Interviewer: The target is the nucleoid-associated protein Synpcc7942_0464 from Synechococcus elongatus, possibly just one domain of it.

Target sequence: MAGKGFGFSLGKMKELADAFKKAQQVQEGAKQVQEDLNNMEIEGQAQGGLVKVWVSGNQEPLRAEIAPEALNEGAEVLSELVAAAMKDAYQKSTAAMKEKMEALTAGLGIPGL

Starting antibody Fv: VH: QVQLVQSGAEVKKPGSSVKVSCKASGGTRPVGLISWVRQAPGQGLEWMGWINIGLGKANYAQKFQGRVIITADESSNTAYMELNSLKSEDTAVYYCAKIRVFYEPGDVDTLLYALDIWGQGTMVTVSS VL: DIVLTQTPLSLPVSLGDQASISCRSSQSLVASSGNNYLHWYLQKPGQSPKLLIYKASNRESGVPDRFSGSGSGTDFTLKISRVEAEDLGVYFCSQTLQGVPVTFGAGTKLELK

Predicted starting complex, target first:
């Protein structure tokens, strides 16, 4: 292909610098969101707290608590309570991700991302 | 179970600096957020600042802006608090504490937390 | 800037008494979720503070059920139904509504008559 003239104007250099700065802000914001989610302890529970499960904002399992009263329900009911607590924790962790991402995009002026 | 172990007691002269360490260990994962709180003899608790270890970002109480530097070494899971230009009023026990962040729907922009695990404290005495 | 006012500053008791400690905030500590960003710590003599109650009314793991927290908005209460010797020390309330700065009350010393 025939060679093209290369020219940079002050306006074009400013546009490039602005785009780089915005990309860097998105990258830093995304890292902040990742760290915030990792540091969260999110409680899911079933039946008034008979079973509780904690996950991070990135859904990493952290711990569980089973009330002594739940042990009296038998293995089948206890298994259902554990699954319900896990589902509750999962839904809350998913909501945390959404809320953090929405806050990030609102702060950067990128609606809806 | 997470433990926070701080460096030992120090005696300092006015005008010098002190650097207190806080090593986290014993958990299923590294501690990500550490706060620093001090307590002068017979006094209450005074918050100094905190650090996000994974990001290397520190935030300071306005009273300590310019005198305190909070840093961390992510690989050793250790936080540090350095207080410069020491005065006799800086004589206190210095605590590090792990931040537990809670999440509840609707609270996304507010850092809801508590200081759930505390180090043993480091006595810093500033005397001439 | 949120101010926490604890009353009383000193609370002499006999073992077995009920104790009640107040924390009053200059601003409401309730978030849009309905959560109250008010926590209670106990510092026993010669020890570091320990988390006792978080989010106004939730007992930290290992805290005996004789401890209860209540209140919402600006007025919060910590109650001990039957004081034991291990409960002696200084109780601090703390708020984290704004994240930074963290504010502590001045403390309430629970001591034997």
């Amino acid at each position: 292909m025939a060679g093209k003239g290369f020219g940079f104007s002050l306006g074009k250099m400013k546009e490039l610098a602005d785009a780089f700065k915005k990309a860097q802000q998105v990258q830093e914001g995304a890292k902040q969101v990742q760290e915030d989610l990792n540091n969260m302890e999110i409680e899911g529970q079933a039946q008034g707290g008979l079973v509780k499960v904690w996950v991070s904002g990135n859904q990493e399992p952290l711990r569980a608590e089973i009330a002594p009263e739940a042990l009296n329900e038998g293995a089948e009911v206890l298994s259902e309570l554990v699954a319900a607590a896990m589902k509750d924790a999962y839904q809350k962790s998913t909501a945390a991700m959404k809320e953090k991402m929405e806050a990030l995009t609102a702060g950067l002026g990128i609606p809806g991302l | 179970q997470v433990q926070l172990v701080q460096s030992g007691a120090e005696v300092k002269k006015p005008g010098s600096s002190v650097k207190v360490s806080c090593k986290a260990s014993g958990g299923t994962r590294p501690v990500g957020l550490i706060s620093w709180v001090r307590q002068a003899p017979g006094q209450g608790l005074e918050w100094m600042g905190w650090i996000n270890i994974g990001l290397g970002k520190a935030n300071y109480a306005q009273k300590f802006q310019g005198r305190v530097i909070i840093t961390a070494d992510e690989s050793s899971n250790t936080a540090y608090m350095e207080l410069n230009s020491l005065k006799s009023e800086d004589t206190a026990v210095y605590y590090c504490a792990k931040i537990r962040v809670f999440y509840e729907p609707g609270d996304v922009d507010t850092l809801l937390y508590a200081l759930d695990i505390w180090g043993q404290g480091t006595m810093v005495t500033v005397s001439s | 800037d949120i101010v926490l006012t604890q009353t009383p500053l000193s609370l002499p008791v006999s073992l077995g008494d009920q104790a009640s400690i107040s924390c009053r905030s200059s601003q409401s500590l309730v978030a849009s979720s309905g959560n109250n960003y008010l926590h209670w710590y106990l510092q026993k003599p010669g020890q570091s503070p320990k988390l006792l109650i978080y989010k106004a009314s939730n007992r930290e793991s290992g805290v005996p059920d004789r401890f209860s927290g209540s209140g919402s908005g600006t007025d919060f209460t910590l109650k001990i139904s039957r004081v034991e010797a291990e409960d002696l020390g200084v109780y601090f309330c703390s708020q984290t509504l704004q994240g930074v700065p963290v504010t502590f009350g001045a403390g309430t010393k629970l001591e034997l008559k």

With each chain numbered sequentially, where is the site?

Designer: It spans two helical stretches of the target, around Glu35 and Glu99, plus loop residue Met40, strand residues Glu41 and Ile42, and nearby Glu60 and Leu62. Heavy-chain loops make the contacts. All structures and outcomes here come from a prediction model, so real binding may differ.

Interviewer: What does the candidate heavy L55V + Y103R do?

Designer: Computed binding goes down against the starting design, our initial reference. Heavy Leu55, in CDR-H2, rests on target Lys31 and Glu35. Heavy Tyr103, in CDR-H3, covers target Met40, Ile42, Ala95 and Ala96 and hydrogen-bonds to Glu99. The candidate has no reliable pose, but charged arginine plausibly suits that nonpolar patch poorly.

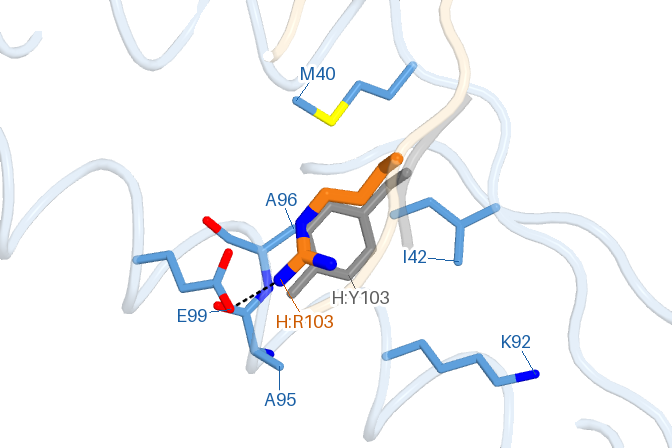
Heavy Y103R near target Met40, Ile42 and Glu99, with the old side chain gray, the new orange and target residues blue. These views use one predicted model apiece and draw its polar contacts as dashes; only those that persist from model to model count as bonds in the text.

Interviewer: And heavy G54Y + L55A?

Designer: A predicted loss. Heavy Gly54 only grazes target Lys31 and Glu35. Tyrosine may crowd that helix while alanine gives up leucine's reach, though the placement is too uncertain to tell.

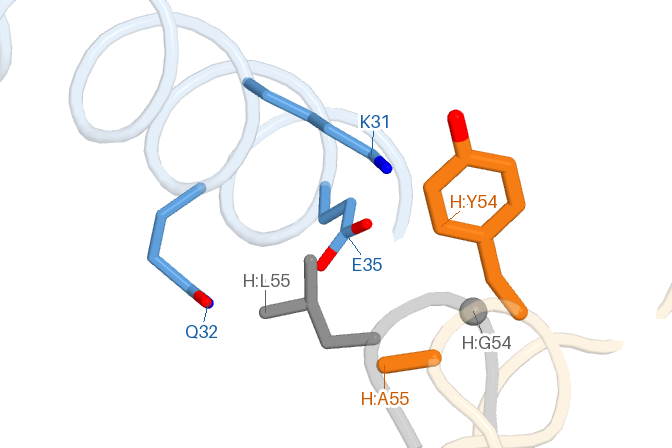
Heavy G54Y + L55A beside target Lys31, Gln32 and Glu35.

Interviewer: How about heavy Y103I + V108A?

Designer: Predicted binding is weaker, with no dependable pose. Isoleucine lacks the ring and hydroxyl of heavy Tyr103. Heavy Val108 lies against target Glu99 and makes a backbone hydrogen bond with target Lys100; alanine offers less packing surface.

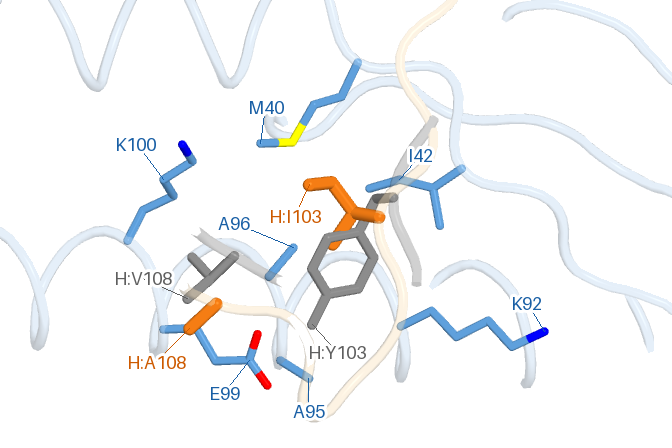
Heavy Y103I + V108A near target Met40, Glu99 and Lys100.

Interviewer: What happens with heavy N52V + Y103F?

Designer: The pair is predicted to impair binding and leaves the pose unresolved. Phenylalanine keeps the ring but cannot hydrogen-bond to target Glu99. Valine also removes a polar group at heavy Asn52, which brushes target Glu35 and Asn39, so either could matter.

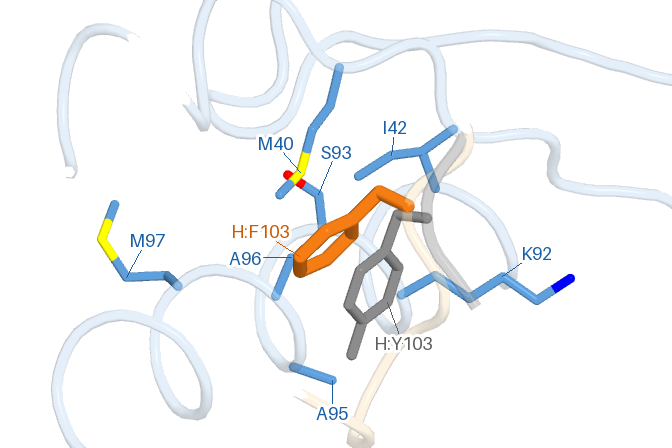
Heavy Y103F, laid onto the earlier design's pose, near target Met40, Ile42 and Ala96.

Interviewer: And heavy V101G + Y103F?

Designer: Computed binding drops. Heavy Val101 packs against target Met40 and pairs backbones with target Glu41. Glycine removes the side chain and may loosen the loop, on top of the missing tyrosine hydroxyl. No trustworthy pose emerges to confirm that.

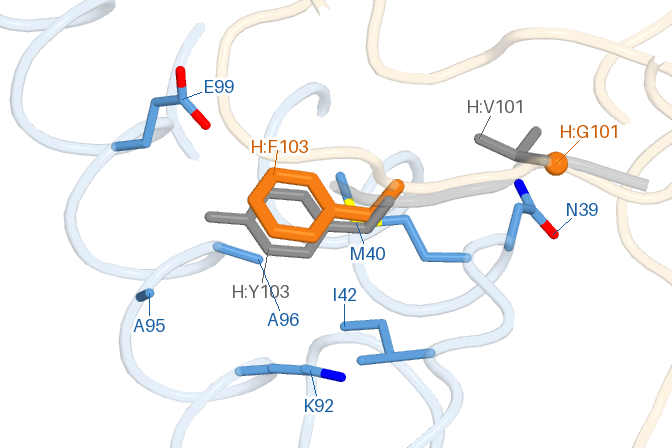
Heavy V101G + Y103F near target Met40, Ile42 and Glu99.

Interviewer: What about heavy R100K + V108E?

Designer: It is predicted to be harmful. Heavy Arg100 forms a salt bridge with target Glu41, and lysine keeps the charge with different geometry. The new glutamate might repel target Glu99, but the model cannot place this candidate reliably.

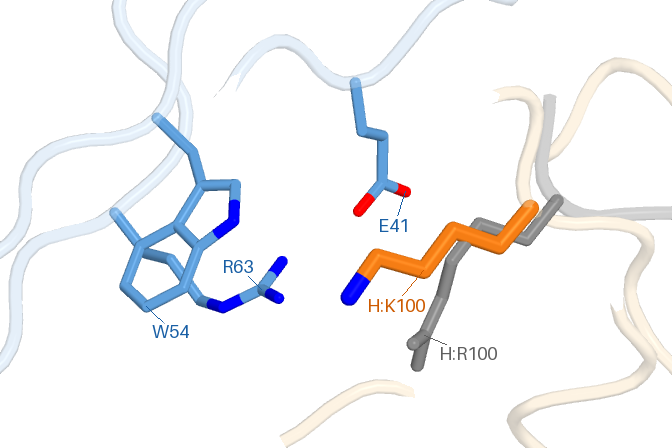
Heavy R100K near target Glu41, Trp54 and Arg63.

Interviewer: How does heavy L33H + L55I fare?

Designer: Predicted binding weakens, and the docking is uncertain. Heavy Leu33, in CDR-H1, leans on target Asn39. Histidine is flatter and more polar, while isoleucine branches closer to the backbone than heavy Leu55, so either shape may fit less well.

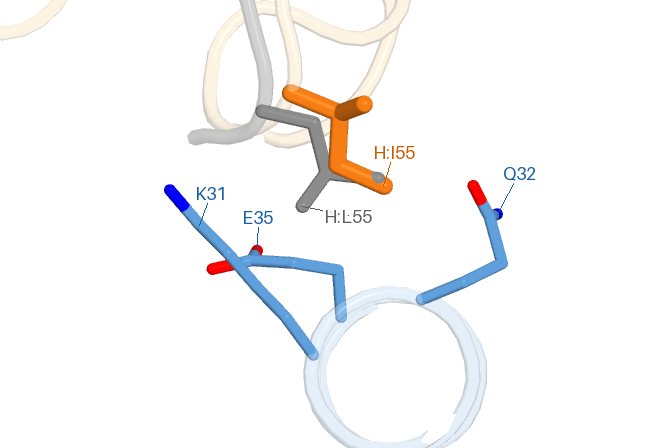
Heavy L55I beside target Lys31, Gln32 and Glu35.

Interviewer: And heavy G54W + Y103I?

Designer: This gives a predicted loss, without a firm pose. Tryptophan adds bulk near target Lys31 and Glu35, and isoleucine may cover the patch around target Met40 less well than tyrosine.

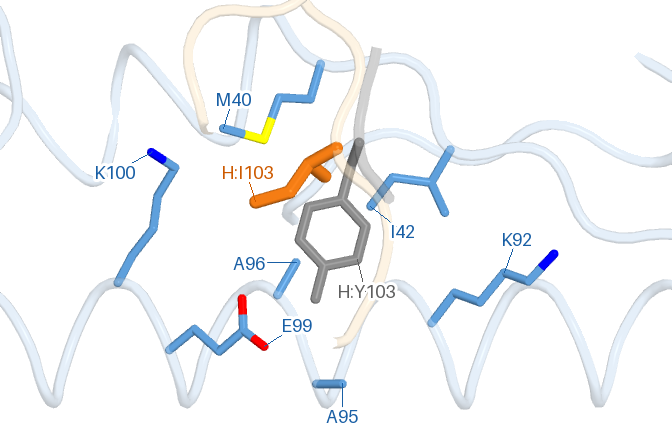
Heavy Y103I near target Met40, Ile42 and Glu99.

Interviewer: What comes of heavy R100N + P105K?

Designer: Computed binding goes down. Neutral asparagine cannot form a salt bridge with target Glu41. Heavy Pro105 hardly meets target Glu99, but may brace the loop in a way lysine cannot. With the pose unsettled, both are conjectures.

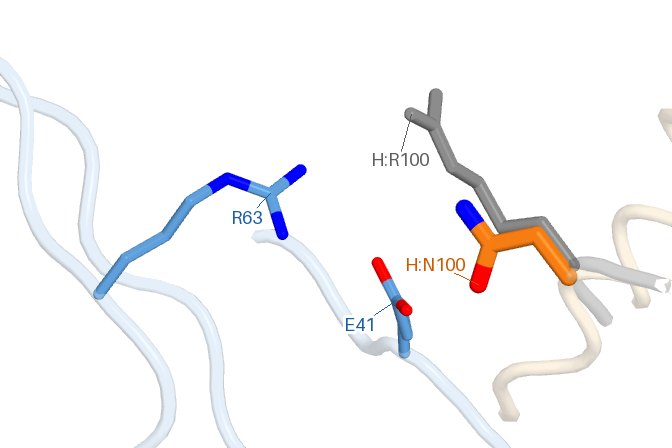
Heavy R100N, laid onto the earlier design's pose, near target Glu41 and Arg63.

Interviewer: And heavy F102L + Y103I?

Designer: The substitutions are predicted to impair binding, and no clear pose results. Heavy Phe102 only skims target Glu41, so I suspect the loss of heavy Tyr103's broad contacts, though nothing isolates it.

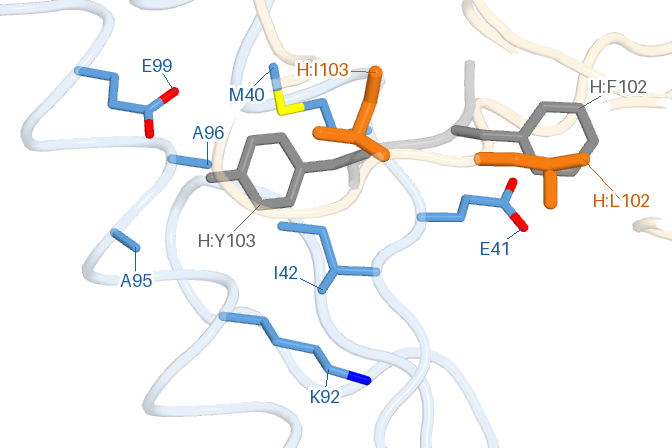
Heavy F102L + Y103I near target Met40, Glu41 and Ile42.

Interviewer: What does heavy F102Q + V108P do?

Designer: Computed binding goes up, and this becomes the reference. Heavy Gln102 still just skims target Glu41, and heavy Pro108 gives up valine's contacts with target Glu99 and Lys100. However, heavy Tyr103 gains a backbone hydrogen bond with target Glu41. Perhaps the loop settles better along that strand, since proline restricts the backbone, but neither substitution can take the credit alone.

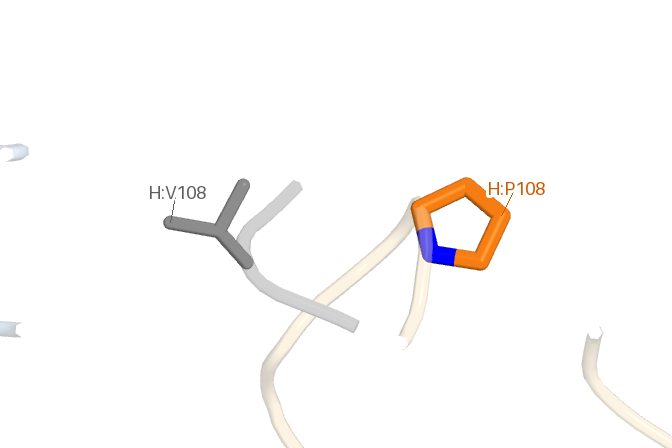
Heavy V108P, with the old binder laid onto the new pose and no target residue close enough to draw.

Interviewer: How about heavy T110G + L112M?

Designer: It brings a predicted gain and is carried forward. Neither position holds a steady target contact, before or after. Elsewhere, heavy Arg29 adds a hydrogen bond to target Asn38, and heavy Tyr103 now packs against target Lys92. The more flexible residues may let CDR-H3 adjust, though the contacts give no direct explanation.

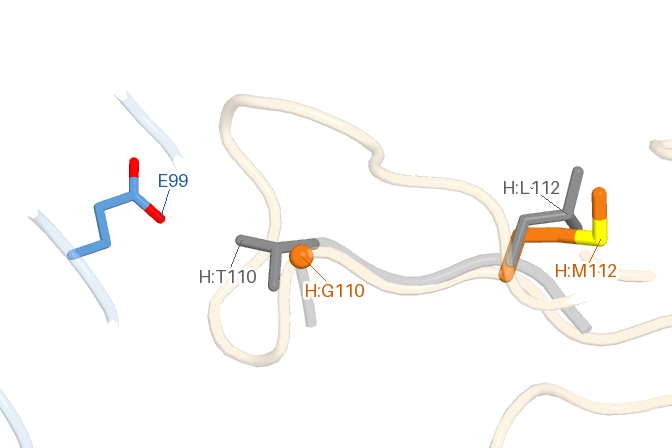
Heavy T110G + L112M with target Glu99.

Interviewer: And heavy L55D + V101E?

Designer: Predicted binding is far weaker. Heavy Asp55 loses leucine's hold on the target helix. Heavy Glu101 barely reaches target Glu41, losing both the backbone bond and the packing on target Met40. Heavy Arg29's added bond and heavy Leu33's contact go too. The new acids probably suit the surroundings of target Glu35 and Glu41 poorly.

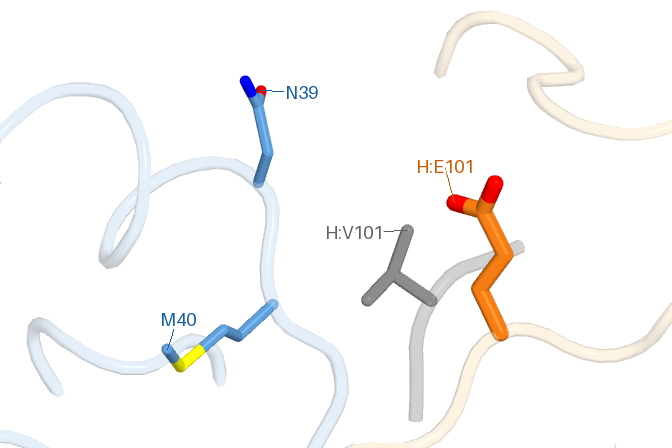
Heavy V101E near target Asn39 and Met40.

Interviewer: What about heavy D107S + L111M?

Designer: This is predicted to improve binding, so it becomes the reference. Heavy Leu111 packs only on target Met40, whereas the longer, flexible methionine also reaches target Asp36 and Lys100. Heavy Asp109 gains a backbone hydrogen bond with that lysine. Heavy Arg100 stops packing on target Glu41, but two like-charge approaches also vanish: heavy Arg100 with target Arg63, and heavy Asp116 with target Glu41. Heavy position 107 has no steady contact either way, though shedding its charge may contribute.

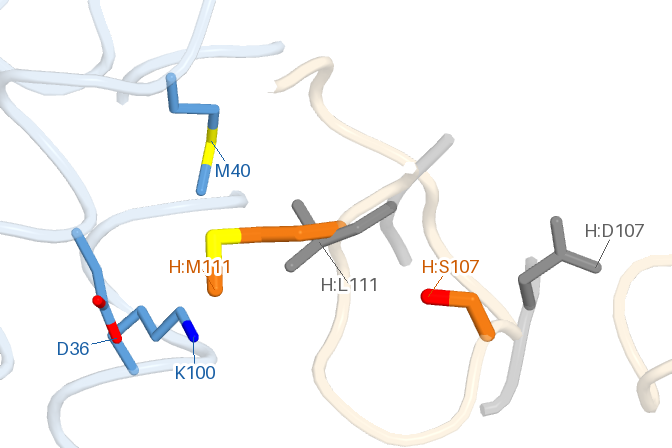
Heavy D107S + L111M near target Asp36, Met40 and Lys100.

Interviewer: And heavy L33T + L55I?

Designer: A large predicted loss, so the reference stays. Heavy Ile55 retains leucine's contacts with target Lys31, Gln32 and Glu35, and heavy Asn52 now packs on Glu35. The shorter heavy Thr33 loses target Asn39, which makes it the likelier cause.

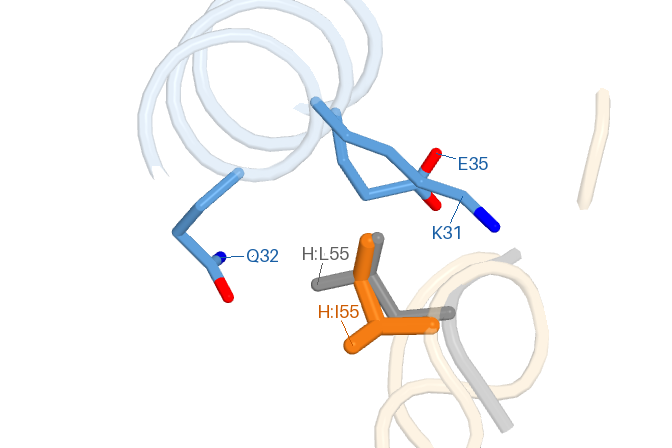
Heavy L55I against target Lys31, Gln32 and Glu35.

Interviewer: Which design is best overall?

Designer: The one carrying heavy F102Q + D107S + V108P + T110G + L111M + L112M, with the light chain unchanged. Its predicted binding is far stronger than at the start, and its modelled interface is moderately confident.

Final sequence: VH: QVQLVQSGAEVKKPGSSVKVSCKASGGTRPVGLISWVRQAPGQGLEWMGWINIGLGKANYAQKFQGRVIITADESSNTAYMELNSLKSEDTAVYYCAKIRVQYEPGSPDGMMYALDIWGQGTMVTVSS VL: DIVLTQTPLSLPVSLGDQASISCRSSQSLVASSGNNYLHWYLQKPGQSPKLLIYKASNRESGVPDRFSGSGSGTDFTLKISRVEAEDLGVYFCSQTLQGVPVTFGAGTKLELK

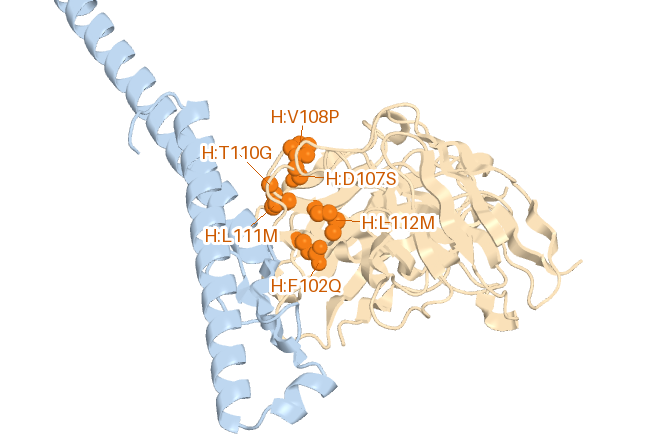
The final complex, with the target pale blue, the binder pale orange and side chains that differ from the start as orange spheres.

Interviewer: What does this target want from a binder?

Designer: The predictions favor nonpolar packing around target Met40, supplied by heavy Val101, Tyr103 and a long, flexible Met111. They also favor backbone hydrogen bonds from heavy Val101 and Tyr103 to target Glu41, and from heavy Asp109 to target Lys100. At heavy 103, tyrosine offers both a ring and a hydroxyl for target Glu99. Heavy Arg29 supplies positive charge for target Glu60, hydrogen bonds to Asn38 and packing on Leu62, while leucines at heavy 33 and 55 rest on target Asn39 and the helix around Glu35.

They disfavor replacing heavy Tyr103 or those leucines, and adding acids at heavy 55 and 101, although every substitution comes paired with another. The room for predicted gains lies in CDR-H3, mostly at positions that touch the target little or not at all in the final design.